A binder for this bacterial four helix bundle protein must cover a helical surface of aromatic and small aliphatic side chains while accommodating the glutamates and arginines among them. Nonpolar surface favors burial, whereas charged groups need water or a polar partner.

Target sequence: MSIREVRDFQDLIIWQRSFQLAEEIYRMTERFPKSEIYGMTSQLRRSAVSIPANIAEGYGRFSQKDYARFIGIALGSCTELETLLLLSVKVGITSASNADKSLTLARECKRMLRAIRFKLHANLQAGRQSSG

Starting 93-residue minibinder: MTLEELLEKMEKLLEEFEKKEKEEGEDPSEDEQSELDNVVSQAMNQVPREPLPINPDQLEELFNALWKYYTASREKLLERFREFIEVVRKILS

Here is the predicted structure of the unmutated complex.
Amino acid sequence: MSIREVRDFQDLIIWQRSFQLAEEIYRMTERFPKSEIYGMTSQLRRSAVSIPANIAEGYGRFSQKDYARFIGIALGSCTELETLLLLSVKVGITSASNADKSLTLARECKRMLRAIRFKLHANLQAGRQSSG
Amino acid sequence: MTLEELLEKMEKLLEEFEKKEKEEGEDPSEDEQSELDNVVSQAMNQVPREPLPINPDQLEELFNALWKYYTASREKLLERFREFIEVVRKILS
């Protein structure tokens, strides 16, 4: 029995975009001070990697209800990443120009994750009425 | 656990489960799949905490292996797990 069938190219697109975001975070943070290796660099990279990892796990293993939960975790990681990027600029660890591409990608991923989560929740409500 | 220690743990699990699959002719159980998923998740959590120089090609390879692992059927599960391990080993080498 398939836990999840491919229903929408959007799941693949957000996954691909999220790993592009992780790649950019790794490149961007290479310029960070060495004093941040276990601080901001690690936190940014952890948040960034968490996004595609949770999408993949939820998509491949779980029911729509559980997939929605993994999308929620990925969305939380994306929001954390955006916050850490803005903080990194604010405190002078990096420049606004150095963080611009990462911030743009993070905001795109956040919008897409919210849309996917909304669709999943709507499907679950419809399914409870018809399939139970 | 360091990523190197997690790699060693994954290699031991793979050897154990491949031997069982060969001898008994059965795909991994749901509990066995959960055990593999847990260690894969632990490895992915540890990757960004390592002070390793990981380039974009290595990250892409890692994410592709992860996707293939999580979307694998049970009969392909150990093959994809082995492929994920090889990518992690390459990152550490």
């Amino acid at each position: 029995m398939s836990i999840r069938e491919v229903r929408d190219f959007q799941d693949l697109i957000i996954w691909q975009r999220s790993f592009q975001l992780a790649e950019e975070i790794y490149r961007m943070t290479e310029r960070f001070p060495k004093s941040e290796i276990y601080g901001m660099t690690s936190q940014l990279r952890r948040s960034a990697v968490s996004i595609p990892a949770n999408i993949a796990e939820g998509y491949g293993r779980f029911s729509q209800k559980d997939y929605a939960r993994f999308i929620g975790i990925a969305l939380g990681s994306c929001t954390e990443l955006e916050t850490l990027l803005l903080l990194s600029v604010k405190v002078g660890i990096t420049s606004a120009s150095n963080a611009d591409k990462s911030l743009t990608l993070a905001r795109e991923c956040k919008r897409m994750l919210r849309a996917i989560r909304f669709k999943l929740h709507a499907n679950l409500q419809a399914g409870r009425q018809s399939s139970g | 656990m360091t990523l190197e220690e997690l790699l060693e743990k994954m290699e031991k699990l793979l050897e154990e489960f491949e031997k069982k699959e060969k001898e008994e002719g059965e795909d991994p159980s749901e509990d066995e799949q959960s055990e593999l998923d847990n260690v894969v998740s632990q490895a992915m959590n540890q990757v960004p905490r390592e002070p390793l120089p990981i380039n974009p090609d290595q990250l892409e390879e890692l994410f592709n292996a992860l996707w293939k692992y999580y979307t694998a059927s049970r009969e392909k599960l150990l093959e994809r797990f082995r492929e994920f391990i090889e990518v992690v080993r390459k990152i550490l080498s």

All structures and effects described here come from computation, not experiment. Initially, the binder's third helix lays Leu59, Phe63, Leu66, Trp67 and Tyr70 along a target surface that includes Trp15, Phe19, Ala53 and Ala56. Binder Ile54 meets target Tyr26, and several binder residues surround target Arg61. Every change is in the binder, and each mutant is built from and compared with the best design so far.

The first mutant is Q33N/D37Q/L66F, and its predicted binding is far weaker than that of the start. It alters the packing of Gln33 and the salt bridge of Asp37 with target Arg61, and enlarges the side chain facing target Ala53. No reliable bound arrangement emerges, so the cause is unclear.

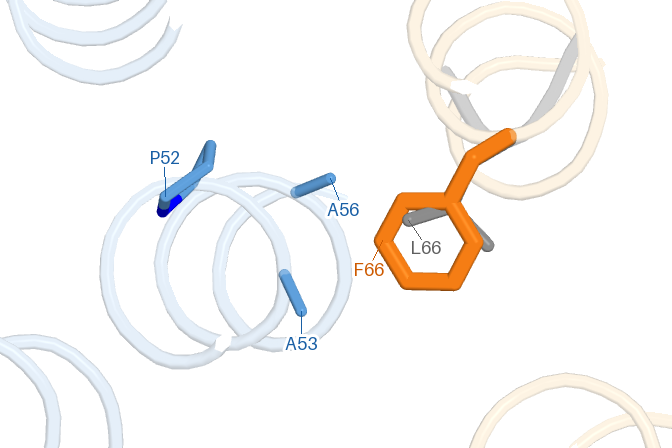
L66F near target Pro52, Ala53 and Ala56, with the old side chain gray, the new one orange and target residues blue. Each close-up shows one of several predicted models, with close polar atoms joined by dashes; a bond that most other predictions lack is treated as absent in the text.

Q33Y/I54V/L66V/Y70F is predicted to make the binder bind far worse. The valines shorten side chains that rested on target Tyr26 and Ala53, while the other changes affect neighbors of target Arg61. Looser packing is plausible, but the complex is too uncertain to confirm it.

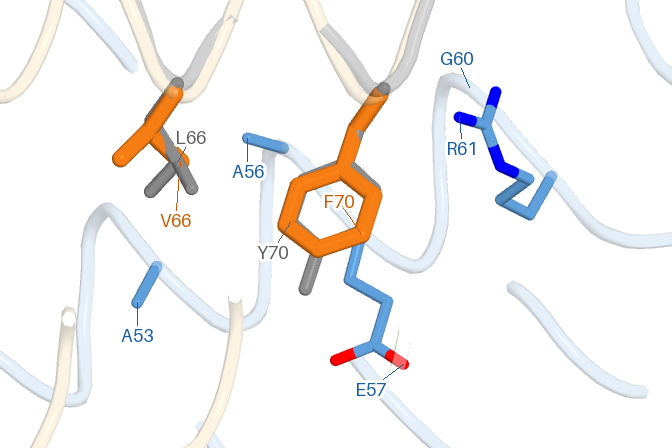
Y70F and L66V, overlaid on the earlier pose, near target Ala53, Ala56 and Arg61.

Carrying L59R/E60I/Y69W, the binder forms a much weaker modelled interaction. Its placement is unresolved, although arginine may fit poorly where Leu59 lay against target Ala22, Glu23 and Tyr26.

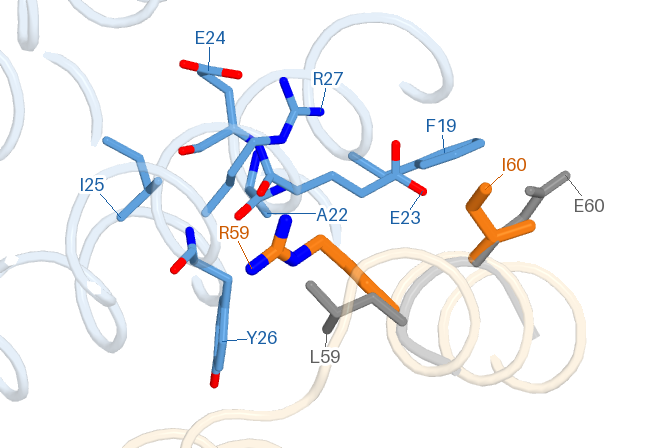
L59R and E60I, overlaid on the earlier pose, near target Phe19, Glu23 and Tyr26.

As for R49A/P56A/A72V/L77F, predicted binding ends up far worse. The original residues only graze the target and the mutant has no dependable pose, so contacts do not explain the loss.

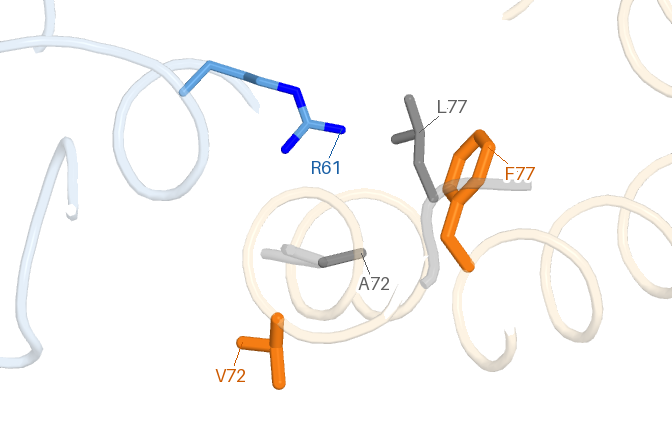
A72V and L77F, overlaid on the earlier pose, near target Arg61.

The next mutant is D37S/P48G/Y70F, and its computed binding is far stronger than that of the start. Ser37 gives up the salt bridge to target Arg61, and binder positions 33, 69 and 70 also release that residue. Phe70 stays against target Ala56 and Glu57. Gly48 only brushes target Arg45, Arg46 and Val49, where proline had packed.

New hydrogen bonds join binder Ser41 to target Glu57 and, through backbone, binder Arg49 to target Ser42. Removing the proline ring may let the second helix settle more favorably, though no single change can be credited. All three are carried forward.

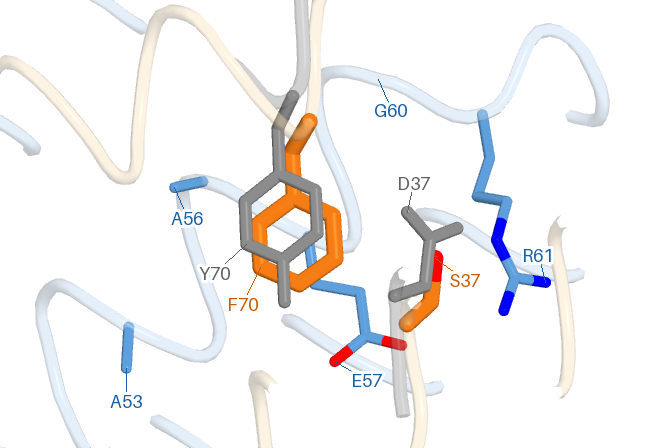
Y70F and D37S near target Ala56, Glu57 and Arg61.

R49S/N64I/L66F leaves predicted binding about the same and is not kept. Ser49 retains the backbone hydrogen bond to target Ser42, Ile64 hardly reaches target Trp15, and Phe66 covers target Ala53 and Ala56 as leucine did. These positions appear to allow some variation.

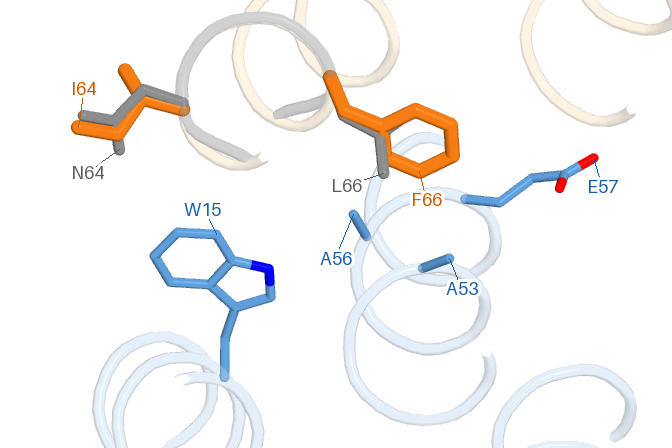
L66F and N64I near target Trp15, Ala53 and Ala56.

With N45G/R49F/W67R, the modelled interaction is weaker than that of the best design so far. Trp67 spanned target Leu12, Trp15, Ala56 and Tyr59, whereas arginine keeps only Trp15. Phe49 also lacks the hydrogen bond to target Ser42, and either loss could contribute.

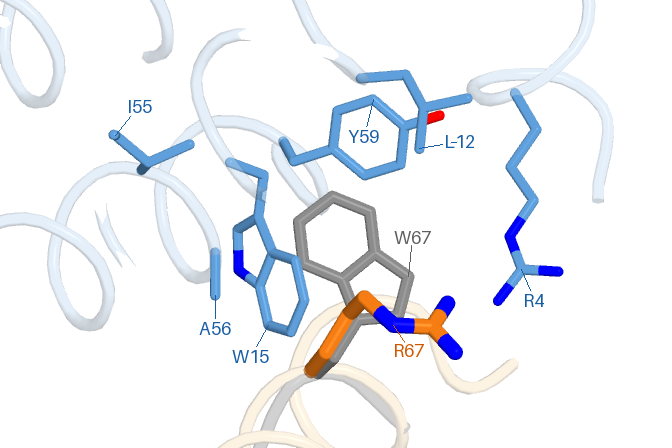
W67R near target Leu12, Trp15, Ala56 and Tyr59.

For P51K/P56S/E60F/L66Y, expected binding is much worse. No trustworthy complex is obtained. One possibility is that flexible, charged lysine poorly replaces the loop proline that sat against target Ile37 and Tyr38.

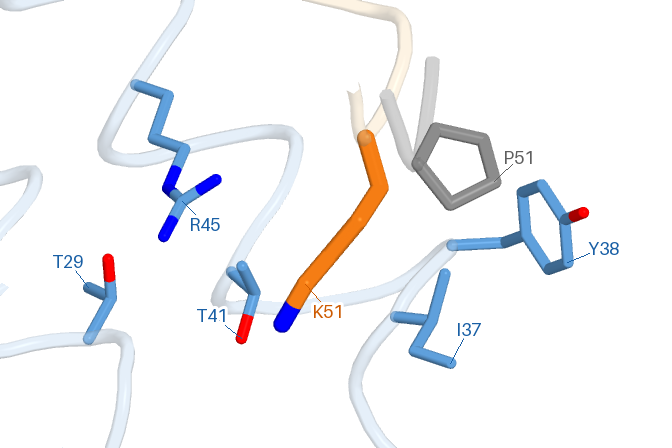
P51K near target Ile37, Tyr38 and Arg45.

G48D/L66V/W67M is assessed next, and its predicted binding is far weaker. Aspartate adds bulk and charge where glycine lay close to the target, while valine and methionine offer less nonpolar surface around target Ala56. Either could hurt, but the new contacts cannot be assigned.

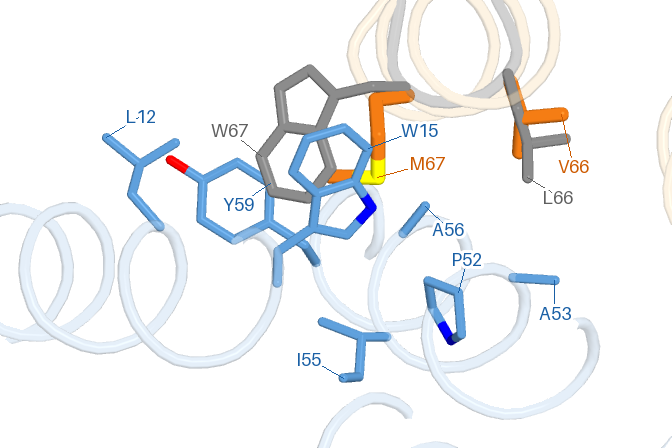
W67M and L66V, overlaid on the earlier pose, near target Trp15, Ala53 and Ala56.

E60N/N64D/W67Y/F70Y makes computed binding far worse. The tyrosines bring hydroxyls to positions that packed around target Ala56, and position 67 loses its broad indole ring. This may suit a nonpolar patch poorly, although the binder cannot be placed with confidence.

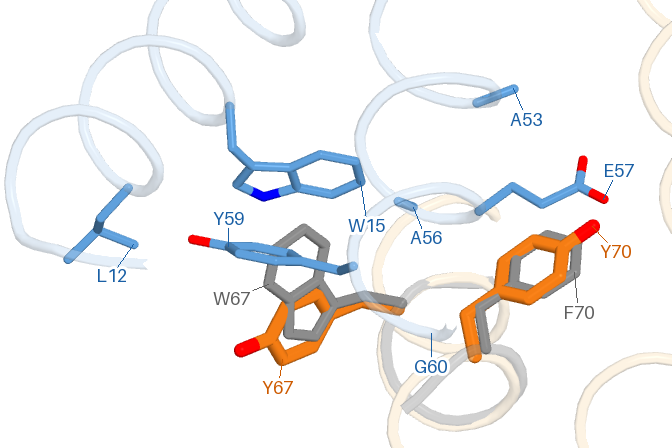
F70Y and W67Y near target Trp15, Ala56, Glu57 and Tyr59.

Bearing S41A/I54F/L59Q, the binder has a far weaker predicted interaction. Alanine cannot make serine's hydrogen bond to target Glu57, and the aliphatic partners of target Tyr26 become bulkier or more polar. Without a settled pose, these remain possible causes only.

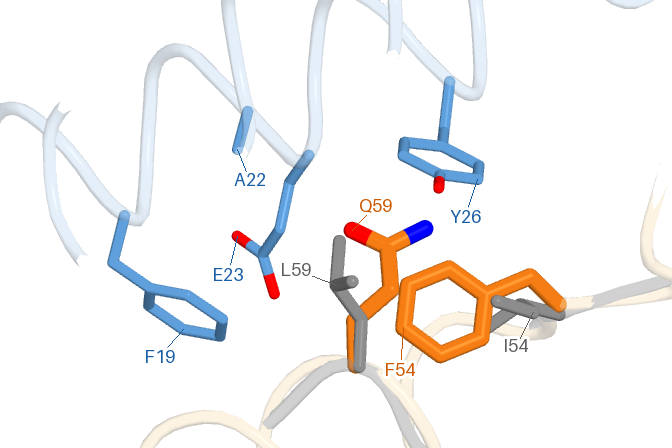
L59Q and I54F, overlaid on the earlier pose, near target Ala22, Glu23 and Tyr26.

As for P51I/L52Q/I54Y/F70H, the binder is predicted to bind much worse. It shifts, with Gln52 making a backbone hydrogen bond to target Arg45, Tyr54 reaching target Glu30, and His70 keeping phenylalanine's partners. The gains apparently fail to offset lost packing on target Ile37, Tyr38 and Ala22.

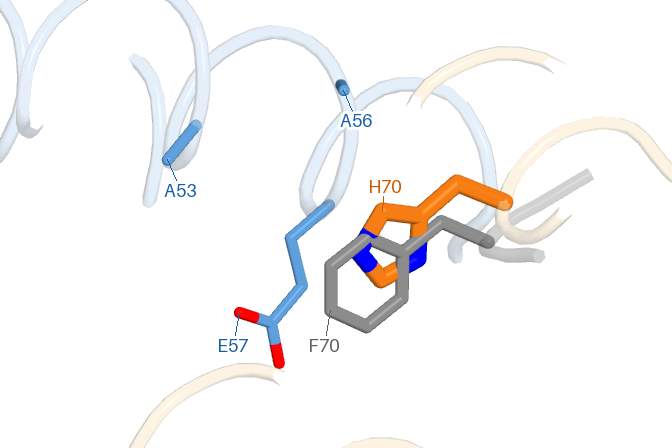
F70H near target Ala53, Ala56 and Glu57.

The R49Q/I54V/E60D/F70Y mutant follows, and its modelled binding is far weaker. These mostly conservative changes shorten side chains facing target Arg46, Tyr26 and Phe19 and restore the hydroxyl at binder position 70. The geometry is too doubtful to show which matters.

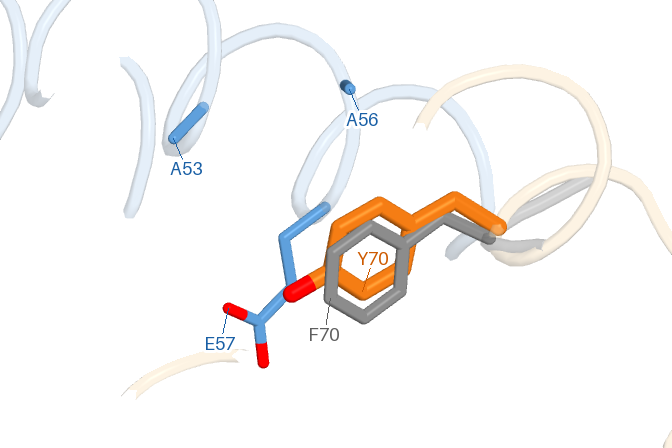
F70Y, overlaid on the earlier pose, near target Ala53, Ala56 and Glu57.

P51M/I54M/W67V greatly worsens predicted binding. Met54 still meets target Tyr26, and Met51 trades target Tyr38 for Thr41, Ser42 and Arg45. Val67 reaches only target Trp15, as arginine did, again suggesting that the breadth of tryptophan matters.

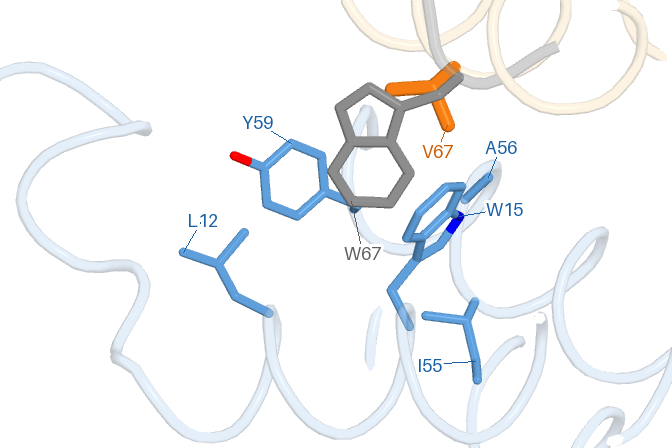
W67V near target Leu12, Trp15, Ala56 and Tyr59.

Carrying L36I/E60R/Y69F/R80A, the binder forms a stronger predicted interaction than the best design so far. Glu60 had placed a negative charge near target Glu23; Arg60 forms a salt bridge with it while still lying against target Phe19. The other changed positions make no lasting target contact, so the charge reversal is the likeliest explanation, though it is not tested alone. All four changes are kept.

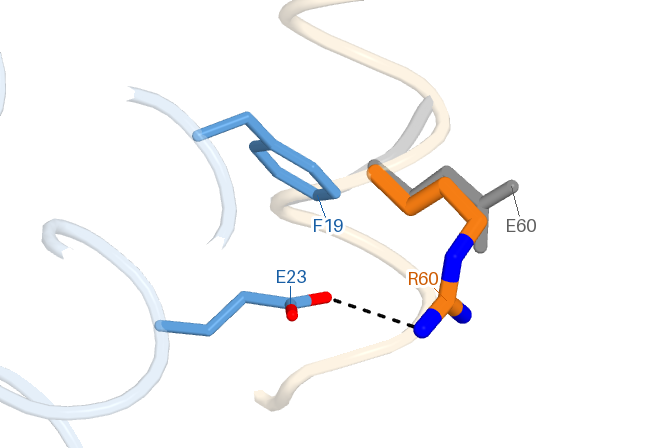
E60R near target Phe19 and Glu23.

With G48M/I54V/L66I, computed binding ends up far worse. Met48 gains packing on target Val49, Ser50 and Ala53, but the binder moves, its Arg49 leaves target Ser42 and Arg46, and its Val54 and Ile66 only skim the surface. The larger side chain at position 48 may displace the second helix.

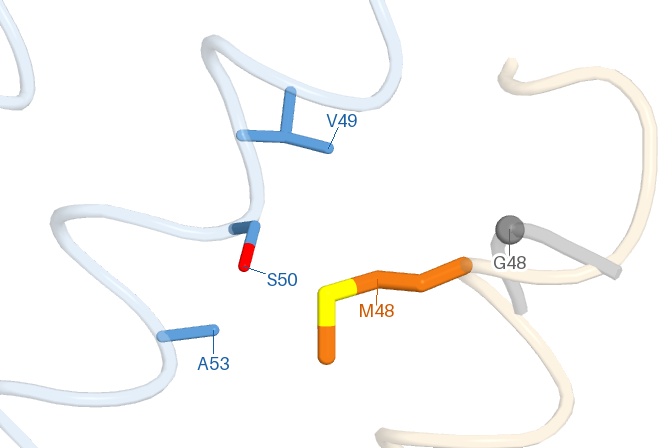
G48M near target Val49, Ser50 and Ala53, with the old binder overlaid on the new pose.

The next mutant is I54E/L59I/F70Y, and its expected binding is far weaker. It puts a charge beside target Tyr26, alters the branching of a leucine that spanned target Phe19 to Tyr26, and adds a hydroxyl at position 70. No reliable structure distinguishes these effects.

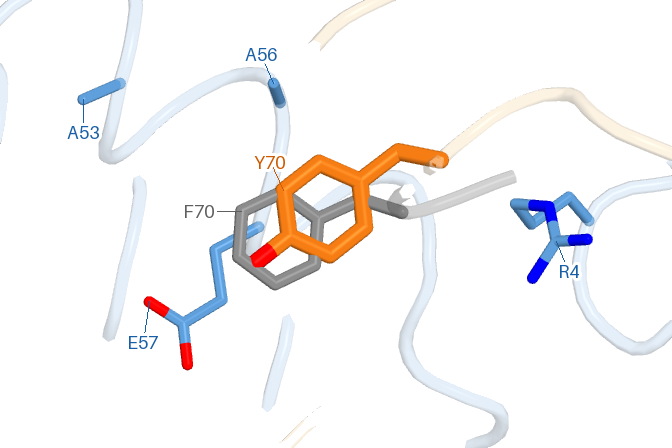
F70Y near target Ala53, Ala56 and Glu57.

R60I/N64R/F70R is predicted to make the binder bind far worse. Ile60 keeps target Phe19 but loses the salt bridge to target Glu23, and Arg64 finds no stable partner. Arg70 gains a salt bridge to target Glu57, which seemingly cannot compensate for the lost ion pair and aromatic ring.

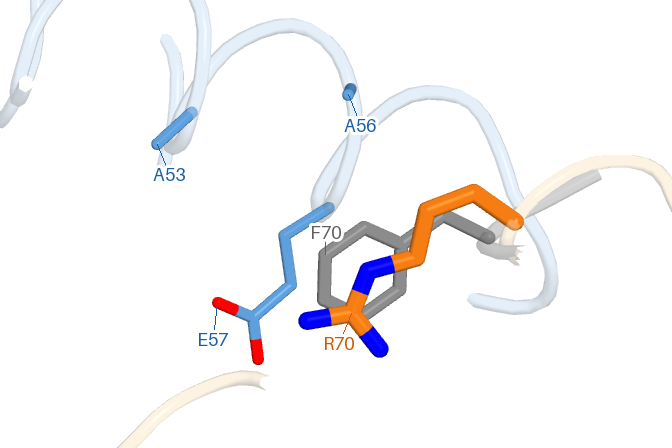
F70R near target Ala53, Ala56 and Glu57.

The best design overall combines D37S/P48G/Y70F with L36I/E60R/Y69F/R80A. Its interface is modelled with confidence, and it is predicted to bind far better than the start.

Final sequence: MTLEELLEKMEKLLEEFEKKEKEEGEDPSEDEQSEISNVVSQAMNQVGREPLPINPDQLRELFNALWKFFTASREKLLEAFREFIEVVRKILS

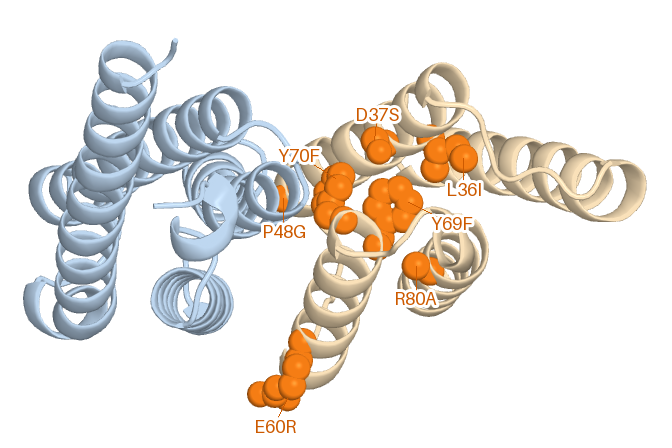
The final complex, with the target pale blue, the binder pale orange and side chains that differ from the start as orange spheres.

The predictions favor a binder whose third helix presents a continuous nonpolar face: Leu59 against target Phe19, Ala22 and Tyr26, Phe63 amid target Trp15, Phe19 and Pro52, leucine or phenylalanine at 66 over target Ala53, a broad Trp67 reaching target Leu12 and Tyr59, and Phe70 on target Ala56 and Glu57. In the binder's loop, Pro51 and Ile54 extend this packing to target Ile37, Tyr38 and Tyr26. Around that face, the favored design has a positive side chain at 60 for target Glu23, a serine hydroxyl at 41 for target Glu57, and a minimal residue at 48 beside the backbone hydrogen bond to target Ser42.

Because changes always come in groups, the warnings are inferences. The predictions disfavor mutants that replace binder Pro51, Ile54, Leu59 or Trp67, add bulk at 48, or put a more polar side chain in place of Phe70. They also suggest that a new hydrogen bond or salt bridge is of little use here if it comes at the cost of this nonpolar packing.